Nanobody binding to a DUF3194 protein

A phenylalanine stands out on the helical face of this target, an aromatic ring on a surface where leucines and methionine mix with charged side chains. The target is a DUF3194 domain-containing protein from Thermoprotei, possibly just one domain of it, and the binder is a nanobody. Nothing here is measured experimentally: structures and binding effects alike are computational predictions.

Target sequence: MKKKYVINLGINLNSLTETFLEELVIKVNEFIRRSIVSKINLGRDLEVNTSITVELSNSLTCDVLVELISSKPIPIEYEVIIDNIIDDAFKLLEDMLLEVSSNDSGSKH

Starting nanobody: EVQLVESGGGLVQAGESLRLSCAASGSTFPILLWGWYRQPPGKQREGVAAINIFDKIDYAESVKGRFAISKANAKNTVYLQMNSLRPEDTAVYYCKVRVGRTDYWGQGTQVTVSS

The two are predicted to dock like this:
Amino acid sequence: MKKKYVINLGINLNSLTETFLEELVIKVNEFIRRSIVSKINLGRDLEVNTSITVELSNSLTCDVLVELISSKPIPIEYEVIIDNIIDDAFKLLEDMLLEVSSNDSGSKH
Amino acid sequence: EVQLVESGGGLVQAGESLRLSCAASGSTFPILLWGWYRQPPGKQREGVAAINIFDKIDYAESVKGRFAISKANAKNTVYLQMNSLRPEDTAVYYCKVRVGRTDYWGQGTQVTVSS
């Protein structure tokens, strides 16, 4: 399953460094993989591959690919579960960007 | 619902140290921000220290060099190491966490520093 999200938060994109974008990818990937383990029965026959790409241009975009590989038929409900996990990952990405863009000492409320 | 359990408070003499802990449970999303706040007797609650999901740390000027915040992600727990305690550090100390756009507060733990 492949999904693309264009993030439009009205934040200053010029302050985002390549190192920070890489850290975002790591946090998003960790969330997706943990969510899959918690919601999908992987067993020994189901392999999960994930790919996350964050690009900064005129806007910030996030592309997520999740592949399930099995020798057996994969339950159709797993596609719905993964779709929801990716949507939640995009919410997490937005919340992380908002947290970094705020004043930590004065904006915690 | 996110639940917070603070521990480690108590009565100590000036110059001594305490370590506060706050363990979080019930969160489906990662914690974006951990904060320690305190309310001295008869005063408003004030920020003490914070650490975010990217390990960025912020301290109140009054505690810089004496207090240290840290977290253990595997335990979903934040700590406040309080060294060189002074009578003016006497307060109820609160843990706060941010998950999504919602802040959750602990019940508080009393720290009393006698001269």
């Amino acid at each position: 399953m492949k999904k693309k999200y264009v993030i439009n938060l009205g934040i200053n994109l010029n302050s985002l460094t390549e190192t920070f974008l890489e850290e975002l990818v790591i946090k998003v990937n960790e969330f997706i993989r943990r969510s899959i383990v918690s919601k999908i029965n992987l067993g020994r026959d189901l392999e999960v591959n994930t790919s996350i790409t964050v690009e900064l241009s005129n806007s910030l975009t996030c592309d997520v690919l999740v592949e399930l590989i099995s020798s057996k038929p994969i339950p159709i409900e797993y596609e719905v579960i993964i779709d929801n996990i990716i949507d939640d990952a995009f919410k997490l990405l937005e919340d992380m960007l908002l947290e970094v863009s705020s004043n930590d000492s004065g904006s915690k409320h | 619902e996110v639940q917070l359990v603070e521990s480690g408070g108590g009565l100590v003499q000036a110059g001594e140290s305490l370590r506060l802990s706050c363990a979080a449970s019930g969160s489906t999303f990662p914690i974006l921000l951990w904060g320690w706040y305190r309310q001295p007797p008869g005063k408003q609650r004030e920020g003490v220290a914070a650490i975010n999901i990217f390990d960025k740390i912020d301290y109140a000027e009054s505690v810089k060099g004496r207090f240290a915040i840290s977290k253990a992600n595997a335990k979903n727990t934040v700590y406040l190491q309080m060294n060189s305690l002074r009578p003016e550090d006497t307060a109820v100390y609160y843990c706060k966490v941010r998950v999504g756009r919602t802040d959750y507060w602990g019940q508080g733990t009393q720290v009393t520093v006698s001269s």

Numbering is sequential along each chain, not an antibody scheme. That phenylalanine is target Phe31, and the binder's CDR1 loop covers it with Phe29 and Pro30. From CDR2, binder Ile53 and Phe54 lie on a patch around target Met96. From CDR3, binder Arg98 and Arg101 form salt bridges with target Glu99 and Asp95, respectively. Every change is made in the binder, and each variant is compared with the parent sequence, the best design so far.

We begin with phenylalanine 54 to leucine and glycine 100 to lysine. The ring rests on target Phe20, Glu23, Leu24, Met96 and Val100, while the glycine grazes Asp95. Predicted affinity decreases sharply. Leucine reaches only target Phe20 and Glu23, and lysine gains no firm contact. The smaller side chain probably underfills the patch, though either change could contribute.

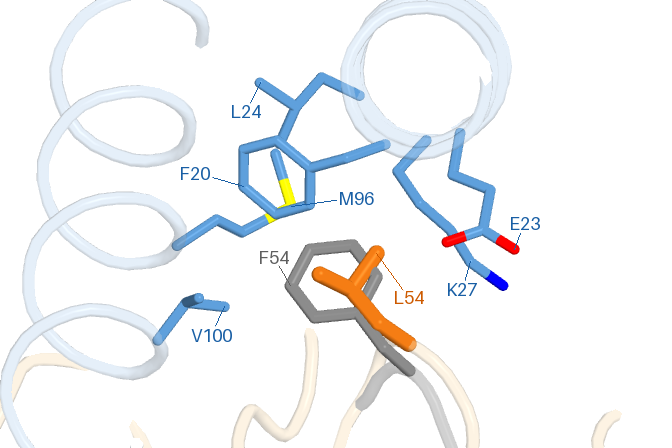
Phenylalanine 54 to leucine near target Phe20, Leu24 and Met96, with the old side chain gray, the new one orange and target residues blue. Dashes in these pictures mark polar contacts in a single prediction; the text goes by what most predictions agree on, which may be fewer bonds.

Next come leucine 33 to phenylalanine, in CDR1, and asparagine 52 to valine, in CDR2. The leucine brushes target Glu99, and the asparagine has no steady contact. The modelled interaction gets much weaker. Neither replacement adds a contact, but binder Ile53 shifts from target Lys27 toward Glu99 and Val100, and binder Phe54 loses Leu24 and Met96. CDR2 appears to be displaced.

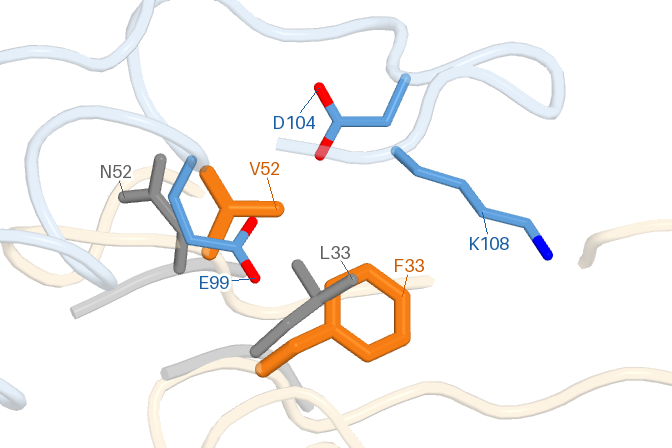
Leucine 33 to phenylalanine and asparagine 52 to valine, with target Glu99, Asp104 and Lys108.

Another variant combines threonine 28 to glutamate, leucine 32 to isoleucine and leucine 33 to phenylalanine. These CDR1 residues respectively skim target Phe31, lie against Asp95 and skim Glu99. Predicted affinity increases, and this becomes the parent sequence. Binder Glu28 approaches target Lys39, Ile32 spans target Asp95 and Glu99, and Phe33 meets target His109. Binder Asn52 now hydrogen-bonds to target Glu99, as does the backbone of binder Ile53 to target Lys27. Both loops seem better seated, but no single change can claim the credit.

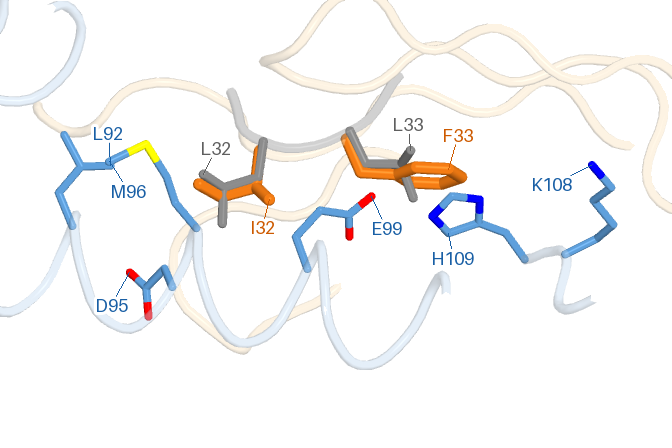
Leucine 32 to isoleucine and leucine 33 to phenylalanine, with target Asp95, Glu99 and His109.

Phenylalanine 33 to glutamate replaces the ring that lies against target His109. The modelled interaction gets weaker. The glutamate forms a salt bridge with target Lys108 but also sits close to Glu99. Repulsion between the acids and loss of the ring's packing probably outweigh the new ion pair.

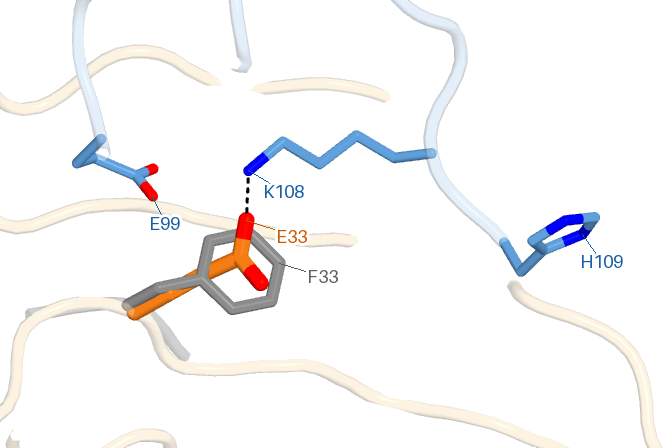
Phenylalanine 33 to glutamate, with target Glu99, Lys108 and His109.

Consider phenylalanine 29 to tyrosine with aspartate 58 to alanine. The ring contacts target Phe31 and Asp88, and the CDR2 aspartate lies against Lys108. A large decrease in predicted affinity follows. Tyrosine leaves target Phe31, rests on Leu92 and hydrogen-bonds to Asp95 and the backbone of Lys91 and Leu92. Alanine makes no steady contact, and binder Asn52 loses its hydrogen bond. The new polar contacts apparently fail to repay these losses.

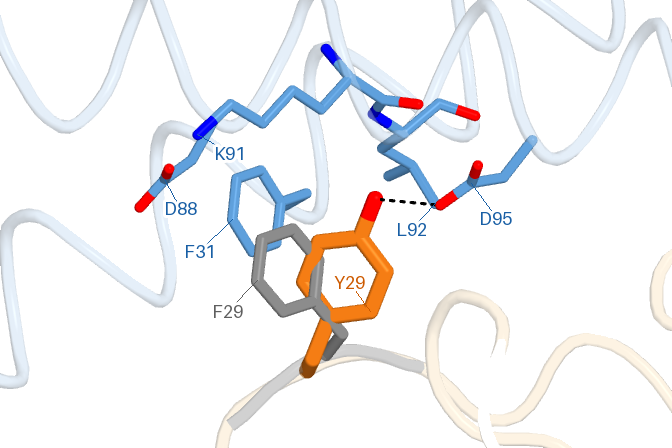
Phenylalanine 29 to tyrosine, with target Phe31, Lys91, Leu92 and Asp95.

Now take phenylalanine 29 to histidine, proline 30 to leucine and alanine 50 to glycine. The phenylalanine touches target Phe31 and Asp88, the proline touches Phe31 and Leu92, and the CDR2 alanine has no stable partner. Here the modelled interaction gets far weaker. Leucine keeps the proline's partners, but neither histidine nor glycine holds a contact, and binder Ile53 loses its backbone hydrogen bond. A smaller, more polar ring may suit target Phe31 poorly, and the other changes may loosen the loops.

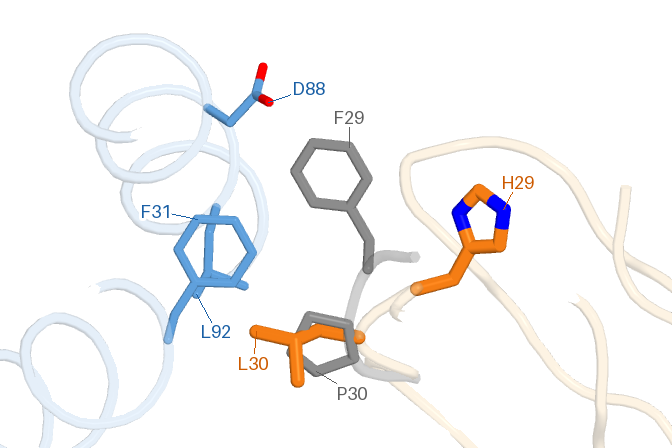
Phenylalanine 29 to histidine and proline 30 to leucine, with target Phe31, Asp88 and Leu92.

Glycine 100 to valine adds a side chain where CDR3 only grazes target Asp95. Predicted affinity is essentially unchanged, so the parent sequence stays. The backbones of the valine and of binder Arg101 hydrogen-bond to target Asp95, while the arginine's salt bridge to it disappears. This looks like an even trade.

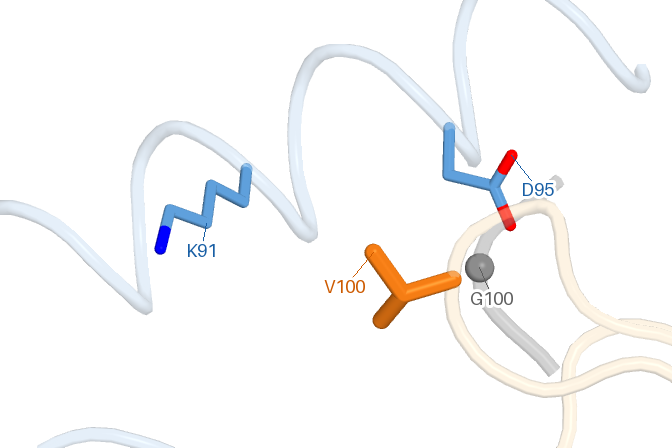
Glycine 100 to valine, with target Lys91 and Asp95.

In aspartate 58 to proline with glycine 100 to asparagine, the old residues lie against target Lys108 and lightly touch Asp95, respectively. The modelled interaction holds about level, and neither change is kept. Proline has no steady partner, asparagine still only brushes target Asp95, and binder Ile53 loses its backbone hydrogen bond. The contact at binder position 58 seems dispensable, unless the asparagine compensates.

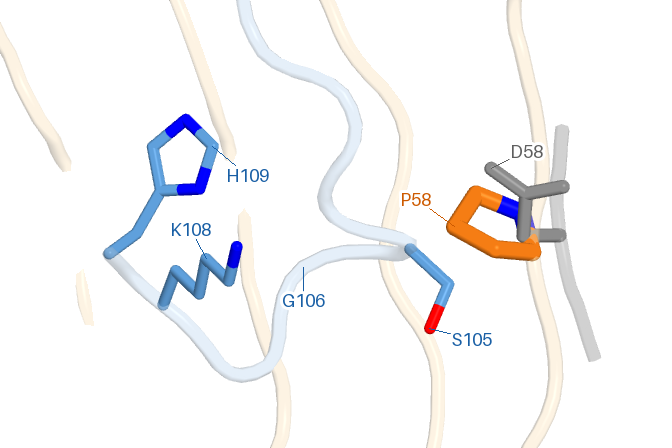
Aspartate 58 to proline, with target Ser105, Gly106, Lys108 and His109.

The next variant carries isoleucine 32 to proline, phenylalanine 33 to leucine and aspartate 58 to valine. The isoleucine contacts target Asp95 and Glu99, the ring His109, and the aspartate Lys108. Predicted affinity decreases greatly. No reliable binding arrangement emerges, so contacts cannot explain the result. Proline restricts the backbone and could distort CDR1.

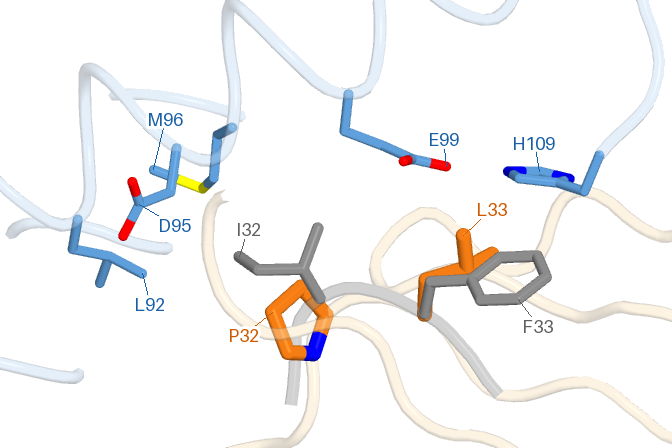
Isoleucine 32 to proline and phenylalanine 33 to leucine, laid onto the parent's pose near target Asp95, Glu99 and His109.

Phenylalanine 33 to tyrosine is paired with isoleucine 53 to tyrosine. The phenylalanine meets target His109, while the isoleucine lies on Lys27 and Met96 and bonds to Lys27 through its backbone. The modelled interaction gets much weaker, and the nanobody's placement becomes uncertain. Crowding at binder position 53 is plausible, but there are no dependable contacts to confirm it.

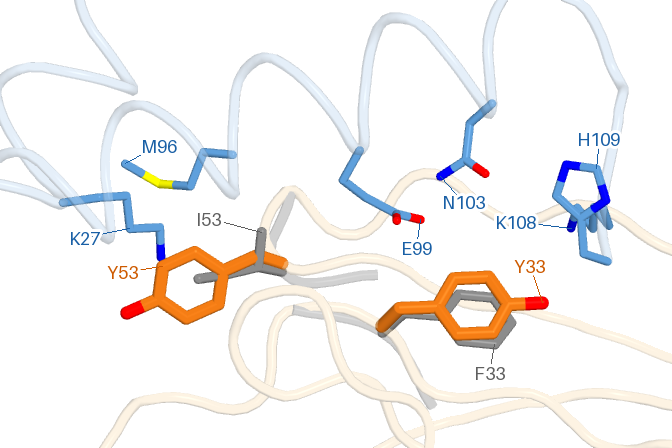
Isoleucine 53 to tyrosine and phenylalanine 33 to tyrosine, with target Lys27, Met96 and His109.

Glycine 100 to serine returns to the position that skims target Asp95. Predicted affinity increases, and serine joins the parent sequence. It too barely reaches target Asp95, and binder Phe54 gives up target Val100, so the contacts do not explain the gain. A small polar side chain may favor a useful CDR3 shape that the larger ones do not.

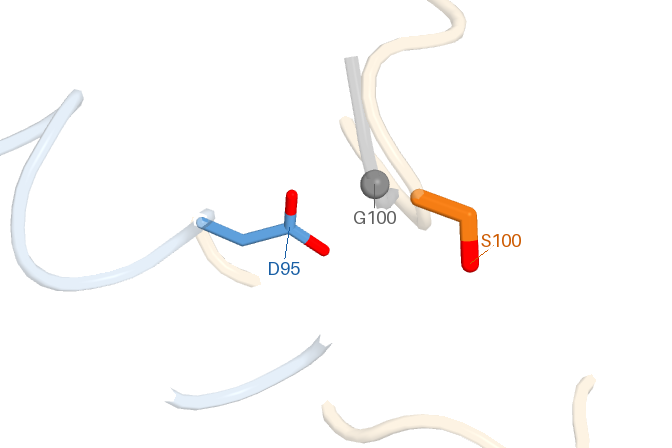
Glycine 100 to serine, with target Asp95.

Isoleucine 32 to valine and phenylalanine 33 to leucine alter the residues lying on target Asp95 and Glu99 and on His109, respectively. The result is a decrease in predicted affinity. Valine hardly reaches either acid, leucine settles on target Glu99, and binder Phe29 loses target Leu92, although binder Phe54 regains Val100. With smaller side chains, CDR1 probably fits less snugly.

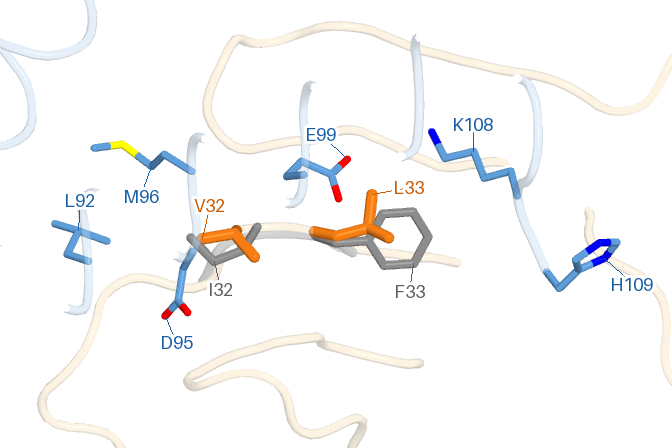
Isoleucine 32 to valine and phenylalanine 33 to leucine, with target Asp95, Glu99 and His109.

Now consider isoleucine 53 to threonine with arginine 101 to leucine. The isoleucine rests on target Lys27 and Met96, and the arginine forms salt bridges with Glu94 and Asp95 while lying along Leu98. The modelled interaction gets far weaker. Threonine keeps the backbone bond to target Lys27 and adds a side-chain one, but loses Met96. Leucine merely rests on target Asp95, and a salt bridge between binder Glu28 and target Lys39 also goes. Lost charge pairing and lost hydrophobic packing are both likely costs.

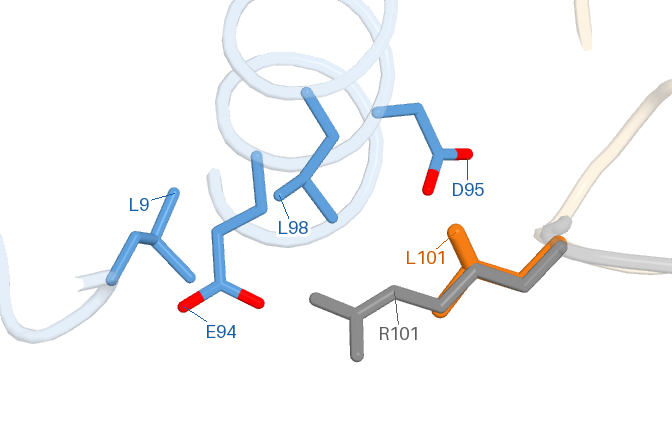
Arginine 101 to leucine, with target Leu9, Glu94, Asp95 and Leu98.

Isoleucine 32 to valine, phenylalanine 54 to leucine and arginine 101 to proline involve every CDR. The isoleucine touches target Asp95 and Glu99, the ring covers the patch from Phe20 to Met96, and the arginine pairs with Glu94 and Asp95. Predicted affinity decreases steeply. The complex has no trustworthy geometry, so the cause is unresolved, though trimming packing and removing a charge together could leave too little to hold it.

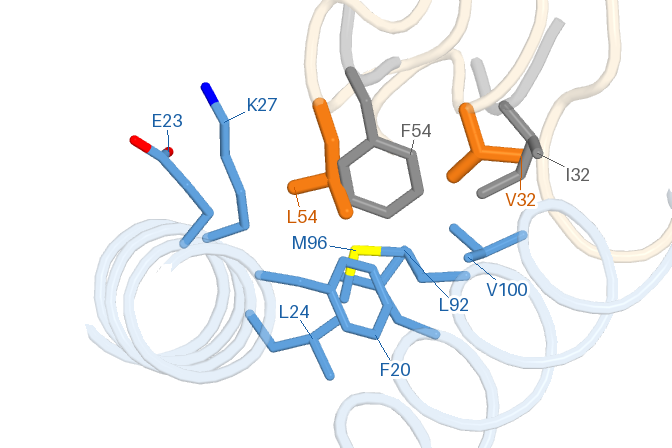
Phenylalanine 54 to leucine and isoleucine 32 to valine, with target Phe20, Leu24, Leu92 and Met96.

Phenylalanine 29 to tyrosine now comes with lysine 56 to leucine. The ring contacts target Phe31, Asp88 and Leu92, and the CDR2 lysine rests on Asn103. The modelled interaction gets weaker. Tyrosine keeps target Phe31 and Leu92, exchanges Asp88 for Lys91 and makes the same hydrogen bonds as before, while leucine loses Asn103. Burying a hydroxyl costs its bonds to water, which may cancel the benefit, but tyrosine is never tested alone.

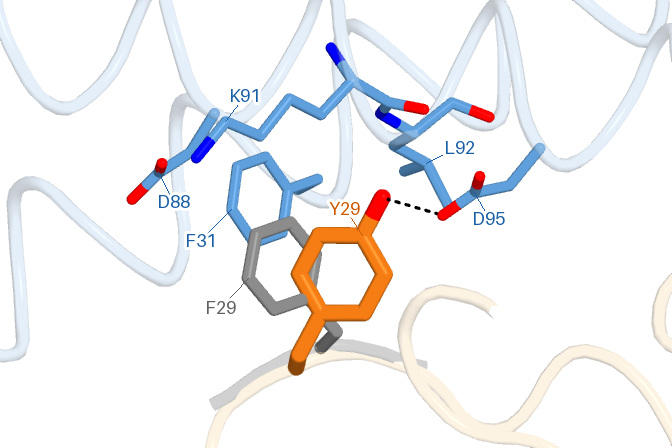
Phenylalanine 29 to tyrosine, with target Phe31, Asp88, Lys91, Leu92 and Asp95.

Another variant has isoleucine 32 to glutamate, phenylalanine 33 to proline and phenylalanine 54 to leucine. The old residues contact, in order, target Asp95 and Glu99, His109, and the patch around Leu24 and Met96. Predicted affinity shows a large decrease, and no convincing complex is found. An acid facing the target's acids is one suspect, alongside a distorted CDR1 and an underfilled patch.

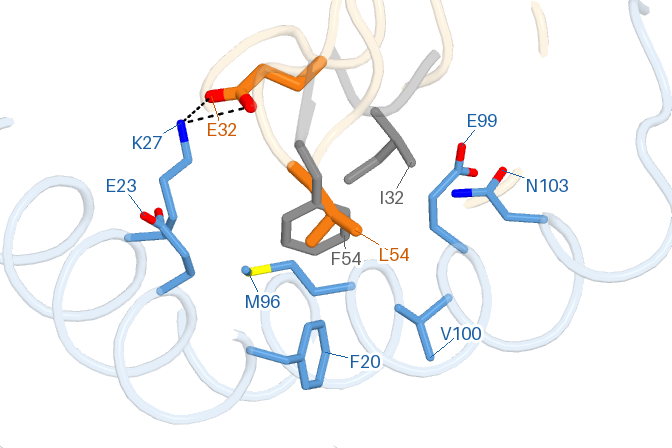
Phenylalanine 54 to leucine and isoleucine 32 to glutamate, with target Phe20, Met96 and Glu99.

Isoleucine 31 to valine, in CDR1, and threonine 102 to lysine, in CDR3, change residues with no steady target contact. The modelled interaction gets stronger, and both are kept. Neither replacement gains a contact, so the reason is unclear. Loop shape or added positive charge near an acidic helix could contribute.

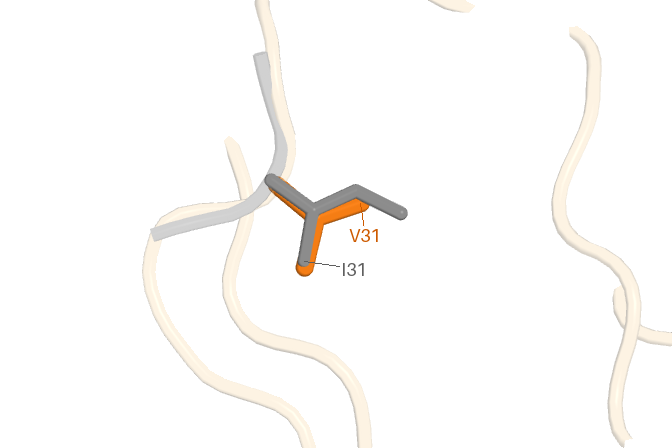
Isoleucine 31 to valine, with no target residue close enough to be drawn.

This variant is the best overall. It differs from the start by binder Glu28, Val31, Ile32, Phe33, Ser100 and Lys102. Its interface is confidently modelled, and its predicted affinity is far higher than that of the starting nanobody.

Final nanobody: EVQLVESGGGLVQAGESLRLSCAASGSEFPVIFWGWYRQPPGKQREGVAAINIFDKIDYAESVKGRFAISKANAKNTVYLQMNSLRPEDTAVYYCKVRVSRKDYWGQGTQVTVSS

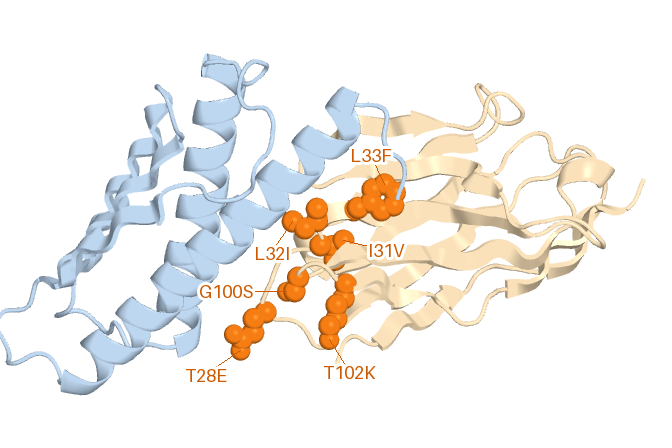
The final complex, with the target pale blue, the binder pale orange and side chains that differ from the start as orange spheres.

The predictions favor hydrophobic packing flanked by matched charges. Binder Phe29 and Pro30 cover target Phe31 and Leu92, Ile53 lies on target Lys27 and Met96, and Phe54 spreads across target Phe20, Leu24 and Met96. Around them, binder Arg101 pairs with target Glu94 and Asp95, and Glu28 with target Lys39, despite nearby Asp88. Binder Ile32 packs on target Asp95 and Glu99, Asn52 hydrogen-bonds to Glu99, and Lys56 rests on target Asn103. Serine is preferred at binder position 100, and phenylalanine over glutamate at 33, although that ring has no steady contact in the final model.

The same predictions argue against an acid facing target Glu99, proline at binder positions 32 or 33, a smaller side chain at 54, more polar residues at 29 or 53, and loss of the charge at 101. Apart from the acid at position 33, these warnings come from combined changes, so each remains tentative.